# Reshaping a nanobody against a Vagococcus DNA topoisomerase

The surface this nanobody comes to cover, on a DNA topoisomerase from Vagococcus, is built from strands and loops with a few helical residues. It mixes tyrosines and other hydrophobic side chains with serines and charged groups, more of them acidic than basic.

Target sequence, possibly a single domain: MTKINFPKGAERYFINHNRWEAVKVMKTLYQSGYRWIARDYESESLMLYNLKPKKYMDISSWGYRESDYNNSMMAESIKNTDITEIRWKNQQPTDLGQFIKDNEVEESEWKRTRI

Starting nanobody: QVQLQESGGGLVMTGGSLRLSCAVSGRTFSIKFMAWFRQAPGKEREFVSGMTWSAGKTYSADSVKDRFTISRDKTKNTVYLQMNSLKPEDTAVYYCAAQLNFASPYYEKEEVYDYWGQGTQVTVSS

The predicted pose of the binder on its target:
Amino acid sequence: MTKINFPKGAERYFINHNRWEAVKVMKTLYQSGYRWIARDYESESLMLYNLKPKKYMDISSWGYRESDYNNSMMAESIKNTDITEIRWKNQQPTDLGQFIKDNEVEESEWKRTRI
Amino acid sequence: QVQLQESGGGLVMTGGSLRLSCAVSGRTFSIKFMAWFRQAPGKEREFVSGMTWSAGKTYSADSVKDRFTISRDKTKNTVYLQMNSLKPEDTAVYYCAAQLNFASPYYEKEEVYDYWGQGTQVTVSS
């Protein structure tokens, strides 16, 4: 099997992250100003935003609020399929800081049992 | 960086068909929405067709919705425009446009697209 080499930092877009790997990336993005996380309809990626996104049913995606048009909105993604509580059916985006906090204890225990 | 590359344009007779392609290359983000615009000589650029990337929902201008079909291949990061029953008034430069970082519901407006291709000419002769 040929190993695929990615540019530094590109793995978040192509390699599926388990919960703990995704949370590690989230902590880095939080420090860069990201504050919200959501999942578009049938997406295998989590989308992260610095400003609170709006859910647009007509295009099945989260996106800019009209009031933020022309503002510096930052968006990033993490390929992830096992964080199922962040899903399209949610009516609000997920607070990134709170999500990270809720997963920190489990990360420590996860690392100790990982091989 | 990110590049959009159109292909498939050319000269075709009235009633004929063409298939345009637009490939996204370079360091990628999550593709959210892809669209085709066109600009005929002396006219403003107008929306032709677009689609959501994950859901695959499509939107088309009324003037083309029975003749043009947008589709995508997720594994190739490519969007297509199948143009059937072509008319002389379809003559234009066709542009691919993308929302890669975020989505906007105003998909017919040029201002909501982050990236644009250089365009491909479609000429429909009588």
């Amino acid at each position: 099997m040929t190993k695929i080499n990615f540019p530094k930092g590109a793995e978040r877009y192509f390699i599926n992250h388990n919960r703990w790997e995704a949370v590690k990336v989230m902590k880095t993005l939080y420090q860069s100003g990201y504050r919200w996380i959501a999942r578009d309809y049938e997406s295998e990626s989590l989308m992260l935003y610095n400003l609170k996104p709006k859910k647009y049913m007509d295009i099945s995606s989260w996106g800019y609020r009209e009031s933020d048009y022309n503002n510096s909105m930052m968006a990033e993604s993490i390929k992830n399929t096992d964080i199922t509580e962040i899903r399209w059916k949610n009516q609000q985006p997920t607070d990134l800081g709170q999500f990270i906090k809720d997963n920190e204890v489990e990360e420590s225990e996860w690392k100790r049992t990982r091989i | 960086q990110v590049q959009l590359q159109e292909s498939g344009g050319g000269l075709v007779m009235t009633g004929g068909s063409l298939r345009l392609s637009c490939a996204v290359s370079g360091r990628t983000f999550s593709i959210k929405f892809m669209a085709w615009f066109r600009q005929a000589p002396g006219k403003e650029r107008e929306f032709v067709s677009g689609m959501t990337w994950s859901a695959g929902k499509t939107y088309s201008a009324d003037s083309v919705k029975d003749r043009f079909t947008i589709s995508r291949d997720k594994t190739k990061n490519t969007v297509y425009l199948q143009m059937n029953s072509l008319k002389p008034e379809d003559t234009a430069v066709y542009y691919c446009a993308a929302q890669l970082n975020f989505a906007s519901p105003y998909y017919e407006k040029e201002e909501v697209y982050d990236y644009w291709g250089q365009g491909t000419q479609v000429t429909v002769s009588s």

Every structure and outcome here is a computed prediction, and none comes from an experiment. Each candidate is made from, and compared with, the best design so far, called the baseline. Residues are numbered sequentially along each chain, and all mutations lie in the nanobody's binding loops, CDR1 to CDR3.

## Candidate 1: S30W and K57R

S30 in CDR1 becomes a bulky tryptophan, and K57 in CDR2 becomes arginine. The starting design has no reliable pose, so their original partners are unknown.

With these mutations, the binder is predicted to hold the target less firmly. Its placement remains uncertain, leaving no structural explanation, and both are dropped.

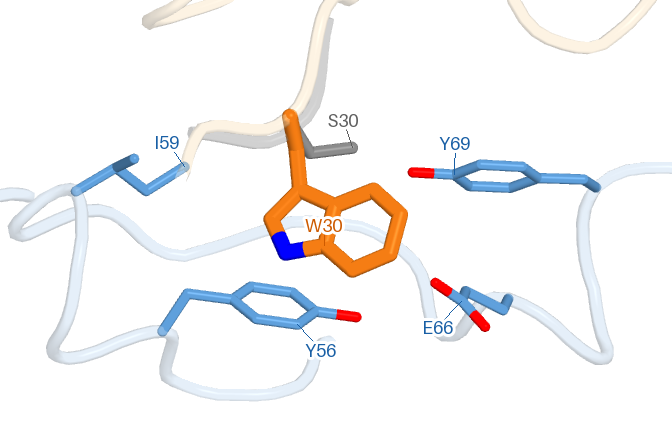
S30W near target Y56, I59, E66 and Y69, with the old binder laid onto the new pose, the old side chain gray, the new one orange and target residues blue. Here and below, any dashes link polar atoms that lie close in one sampled model; only those that persist from model to model count as bonds in the text.

## Candidate 2: A55V

A55 in CDR2, which has no established contacts, becomes the larger, branched valine.

Against the baseline, predicted binding is worse. There is still no dependable pose to show why, and alanine stays.

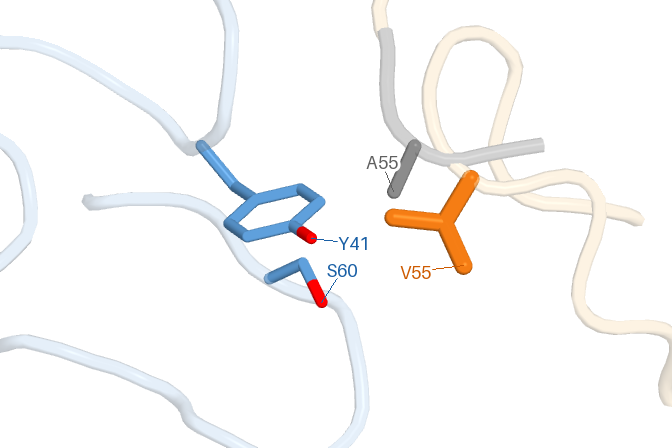
A55V beside target Y41 and S60.

## Candidate 3: S30A and F102L

S30 loses its hydroxyl, and F102 in CDR3 trades its ring for leucine. Neither has known partners.

The pair's computed effect is to reduce binding. The complex is again too uncertain to interpret, and the starting design remains the baseline.

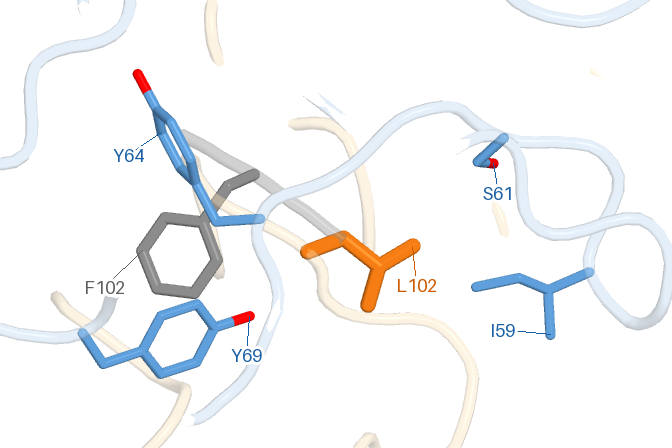
F102L among target I59, S61, Y64 and Y69.

## Candidate 4: F29D and T52S

F29 in CDR1 becomes acidic, and T52 in CDR2 loses a methyl group. Their previous contacts cannot be assigned.

When these mutations are applied, binding is expected to strengthen. A credible pose emerges: D29 rests against target Y13 and hydrogen-bonds to target S77, while S52 meets target I59. Aspartate may suit this hydroxyl-rich patch, though either mutation could be responsible. Both enter the baseline.

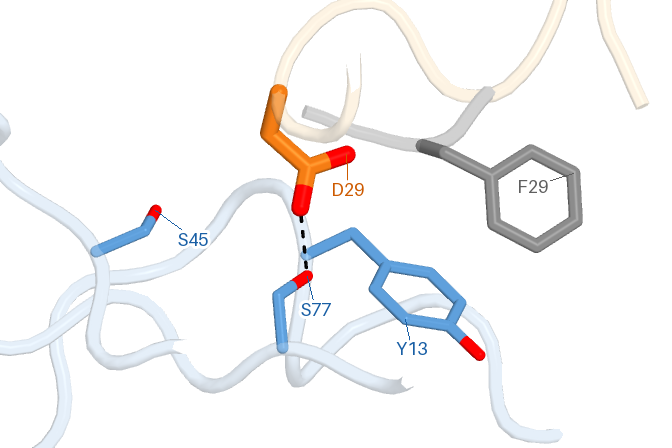
F29D with target Y13, S45 and S77, the old binder laid onto the new pose.

## Candidate 5: S104G and V112L

In CDR3, S104 only grazes target I59, and V112 makes no lasting contact.

The pair appears beneficial to predicted binding and is kept. The G104 backbone hydrogen-bonds to target Y56, and L112 lies against target Y69. The pose shifts, bringing binder S30, A55 and N101 to target S77, I59 and Y64 respectively, while D29 leaves its earlier partners. Glycine's flexibility or leucine's reach may help CDR3 settle.

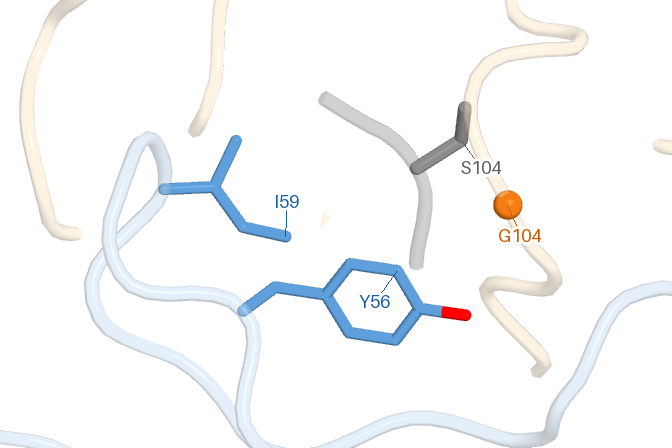
S104G beside target Y56 and I59.

## Candidate 6: A103T

A103 in CDR3 nestles against target Y64 and Y69.

With threonine there, the modelled binder holds the target far less firmly and has no reliable pose. A branched side chain probably lacks room beside the two rings. Alanine stays.

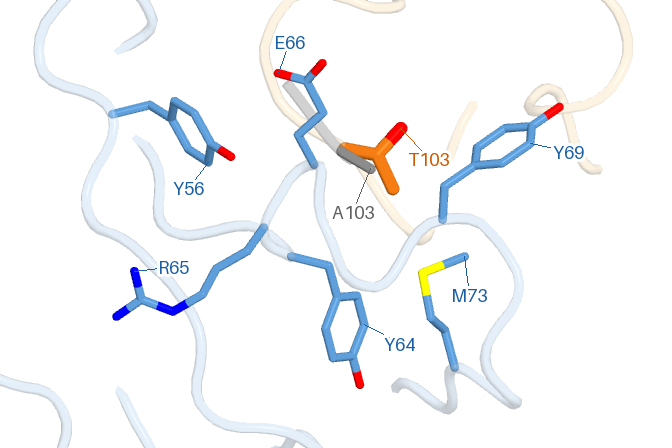
A103T among target Y64, E66, Y69 and their neighbours.

## Candidate 7: N101D

N101 in CDR3 touches target Y64 and M74 and hydrogen-bonds to the target backbone at M73 and A75.

This candidate is computed to be far worse than the baseline and is discarded. Its placement becomes uncertain. Aspartate has asparagine's shape but cannot donate side-chain hydrogen bonds, and its negative charge may sit poorly near backbone carbonyls.

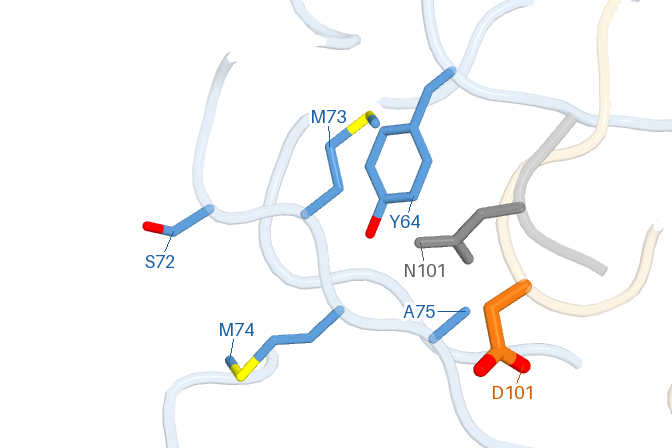
N101D with target Y64 and S72 through A75.

## Candidate 8: K32T and P105R

K32 in CDR1 forms a salt bridge with target D40 and hydrogen-bonds to target Y49 and the W62 backbone. P105 in CDR3 brushes target E66.

What the pair does, in the prediction, is sharply reduce binding, and no clear pose survives. Threonine is likely too short to replace lysine's network, but losing proline could also loosen CDR3. Neither is kept.

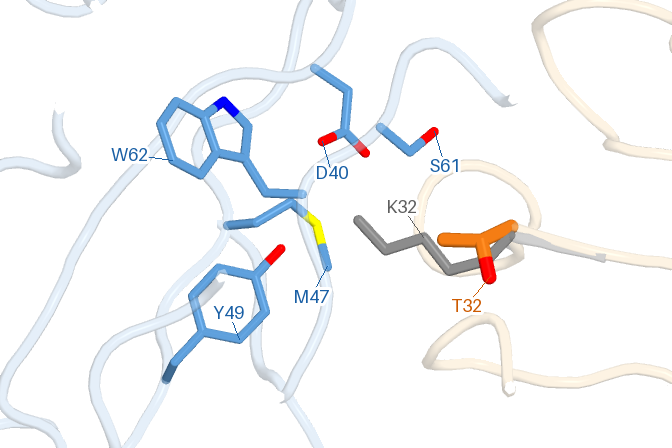
K32T near target D40, Y49 and W62, the variant laid onto the earlier design's pose.

## Candidate 9: Y59F and G104Y

Binder Y59 in CDR2 lightly touches target D58 and I59, while the G104 backbone bonds to target Y56.

When both are mutated, predicted binding weakens, so the baseline stands. F59 packs against target I59. Y104 keeps the backbone bond, contacts target Y56, D58 and I59, and hydrogen-bonds to D58. However, the pose shifts and binder R27, S30 and S52 lose contacts, which may outweigh the local gains.

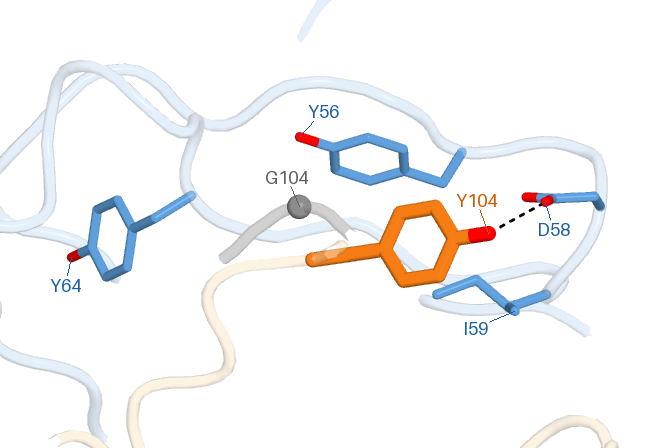
G104Y among target Y56, D58, I59 and Y64.

## Candidate 10: D29F and Y106F

D29 now touches and hydrogen-bonds to target S45, and Y106 in CDR3 does the same with target E66.

The pair appears detrimental to modelled binding and is dropped. F29 lies against target Y13 and F14, and F106 still meets E66, but both hydrogen bonds vanish. The pose also shifts, costing bonds from binder R27 and S30. The added packing seemingly cannot repay these polar losses.

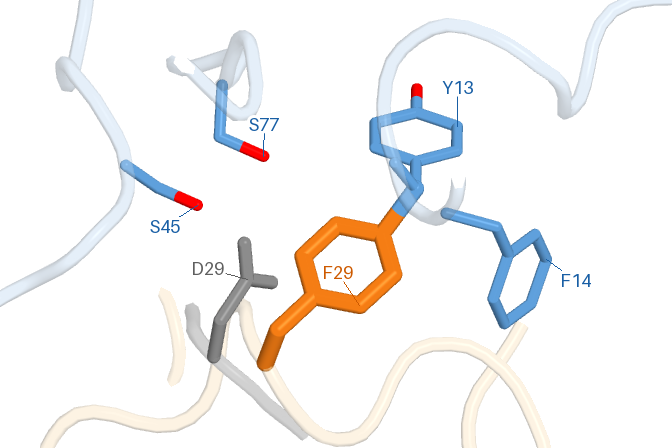
D29F with target Y13, F14, S45 and S77.

## Candidate 11: A103Q

A103, still against target Y64 and Y69, becomes the long, polar glutamine.

With A103Q, the predicted hold is far weaker, and the binder cannot be placed reliably. Since threonine behaves similarly, size seems to matter more than branching. Alanine remains.

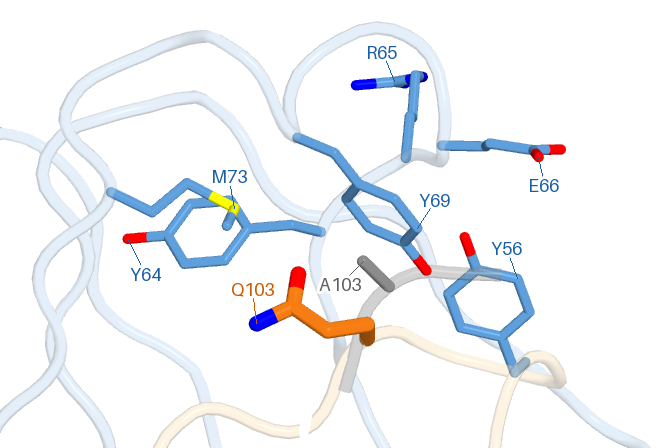
A103Q among target Y64, E66, Y69 and their neighbours.

## Candidate 12: F33L

F33 in CDR1 has no persistent contact with the target.

Compared with the baseline, computed binding is better, and leucine is adopted. L33 reaches target I59, and binder K32 settles against target W62. Binder F102 moves its packing from target Y56 and I59 to Y64, while N101 takes over its backbone bond to Y64. The smaller residue may let neighbouring loops fit more comfortably.

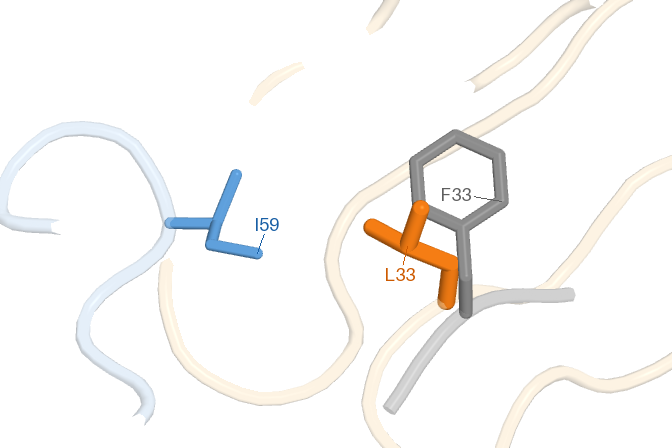
F33L beside target I59.

## Candidate 13: N101R

N101 now touches target Y64 and M74 and hydrogen-bonds to the backbones of Y64 and A75.

The predicted effect of arginine is to boost binding, and it joins the baseline. R101 stretches across target Y64, M73, M74 and A75 and bonds to the M73 backbone. As the pose shifts, binder R27 trades a hydrogen bond to target A75 for one to Y13. Together with N101D, this suggests that the site prefers a hydrogen-bond donor and rewards a long one.

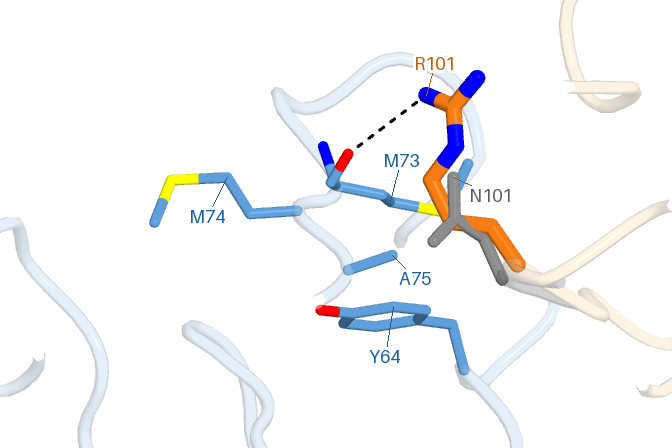
N101R with target Y64, M73, M74 and A75.

## Candidate 14: R27I and G104L

R27 in CDR1 leans on target Y13 and hydrogen-bonds to it and to S77. G104 now only skims target Y56 and Y64.

When both become hydrophobic, binding is expected to weaken greatly. No trustworthy pose remains, and the pair is rejected. Lost arginine bonds, a crowded CDR3 or both could be responsible.

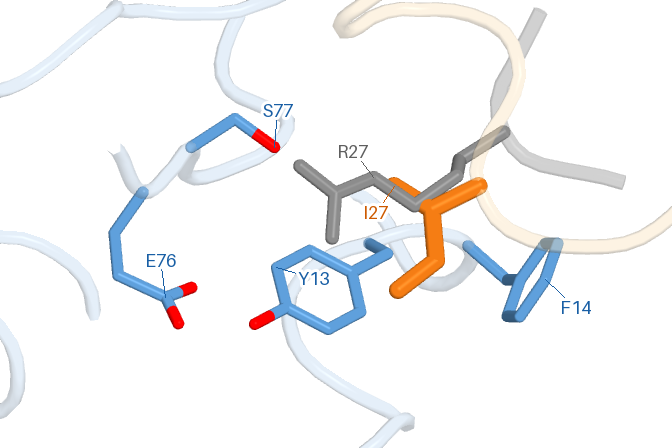
R27I near target Y13, F14, E76 and S77.

## Candidate 15: S30T and F102V

S30 touches target M47 and hydrogen-bonds to S77. F102 is back against target Y56 and I59, with a backbone bond to Y64.

The pair appears strongly detrimental to predicted binding and is not kept. T30 retains M47 but loses the hydrogen bond, and V102 moves to target Y64, R65, E66, Y69 and M73. In the shifted pose, binder K57 loses its salt bridge to target D58. Either branched side chain may be pulling the interface out of alignment.

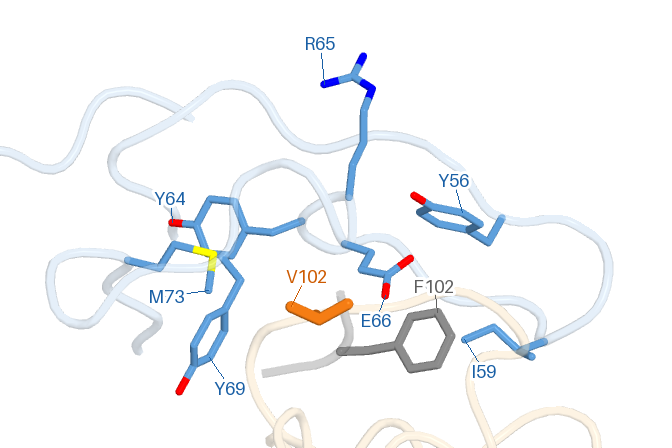
F102V among target Y56, I59, Y64, R65, E66, Y69 and M73.

## Candidate 16: E108D

E108 in CDR3, which has no stable target partner, shortens by one carbon.

Against the baseline, the prediction is far worse, so glutamate stays. D108 has no stable partner either. Elsewhere, some contacts form while others break, including the bond from binder R27 to target Y13. These changes do not readily explain so large a loss.

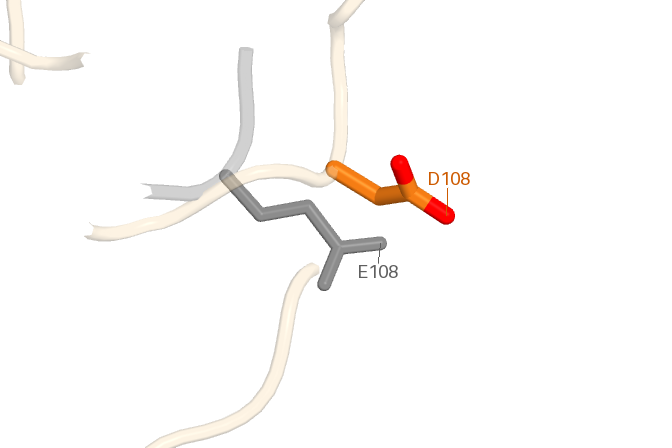
E108D, with no target residue close enough to be drawn.

## Candidate 17: G104N

G104, in glancing contact with target Y56 and Y64, gains a polar side chain.

What asparagine does is greatly reduce computed binding, leaving the pose unresolved. This single mutation suggests that the loop needs glycine's small size or backbone freedom, consistent with the tyrosine and leucine candidates. Glycine stays.

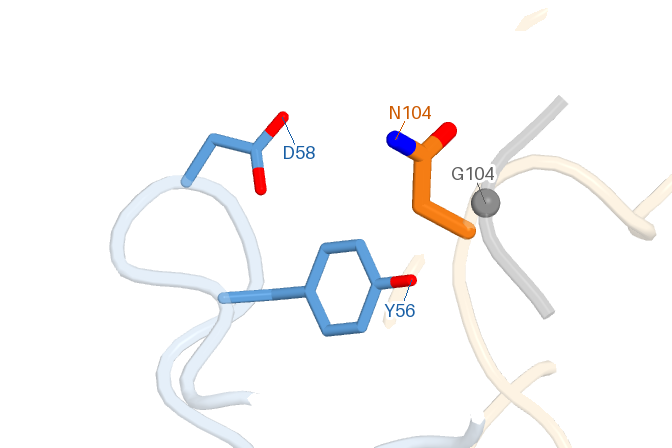
G104N near target Y56 and D58, the variant laid onto the earlier design's pose.

## Candidate 18: S54L and Q99A

S54 in CDR2 makes only faint contact with target Y41, I59, S60 and S61. Q99 in CDR3 has no regular partner.

When these mutations are applied, predicted binding strengthens, and both are kept. L54 packs against target D40 and S60, while A99 stays out of steady contact. Binder S30, R101 and L112 lose some packing. Leucine may fill space that serine leaves open, but its contribution cannot be separated from alanine's.

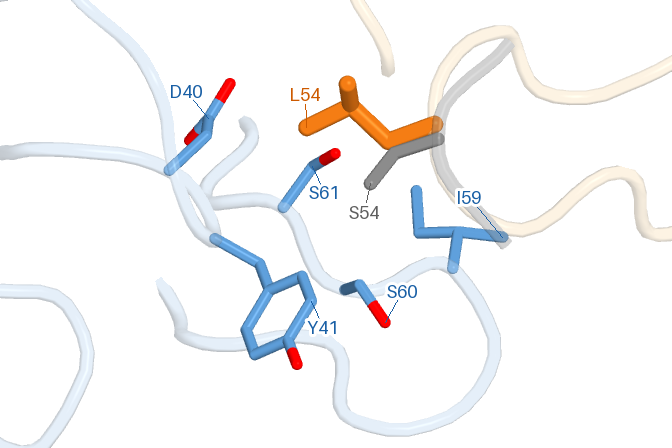
S54L among target D40, Y41, I59, S60 and S61.

## The resulting design

Candidate 18 is the best overall, with a confidently modelled interface and far better predicted binding than the start. It carries F29D, F33L, T52S, S54L, Q99A, N101R, S104G and V112L.

Final sequence: QVQLQESGGGLVMTGGSLRLSCAVSGRTDSIKLMAWFRQAPGKEREFVSGMSWLAGKTYSADSVKDRFTISRDKTKNTVYLQMNSLKPEDTAVYYCAAALRFAGPYYEKEELYDYWGQGTQVTVSS

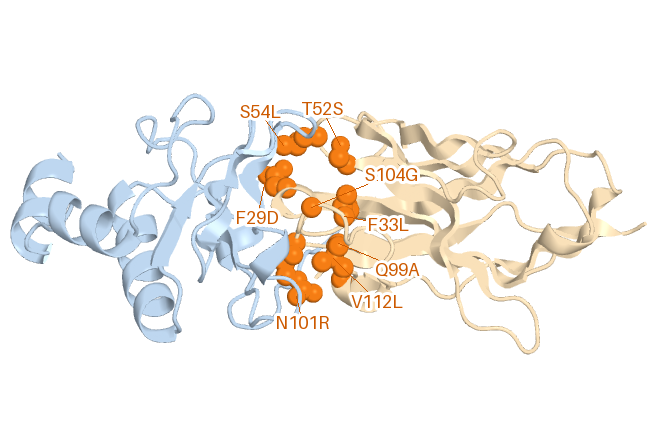
The whole final complex, with the target pale blue, the binder pale orange and side chains that differ from the start as orange spheres.

## What this target wants from a binder

In CDR1, the predictions favor polar anchors. R27 bonds to target Y13, D29 to target S45 and K79 despite the nearby like charge of E44, S30 to target S77, and K32 to target D40, Y49 and W62. Leucine is preferred to phenylalanine at binder position 33. In CDR2, they favor S52, A55 and K57 around target I59, with K57 pairing with target D58 and L54 covering target D40 and S60.

In CDR3, they favor a long hydrogen-bond donor at 101, an aromatic ring at 102 against target Y56 and I59, alanine at 103 and glycine at 104. Binder P105, Y106 and K109 cover target E66 and Y69.

The clearest changes to avoid are larger residues at 103 or 104, aspartate at 101 and a shortened E108. Paired mutations also caution against removing the CDR1 anchors. In these predictions, extra contacts at one position can come at the expense of the rest of the interface.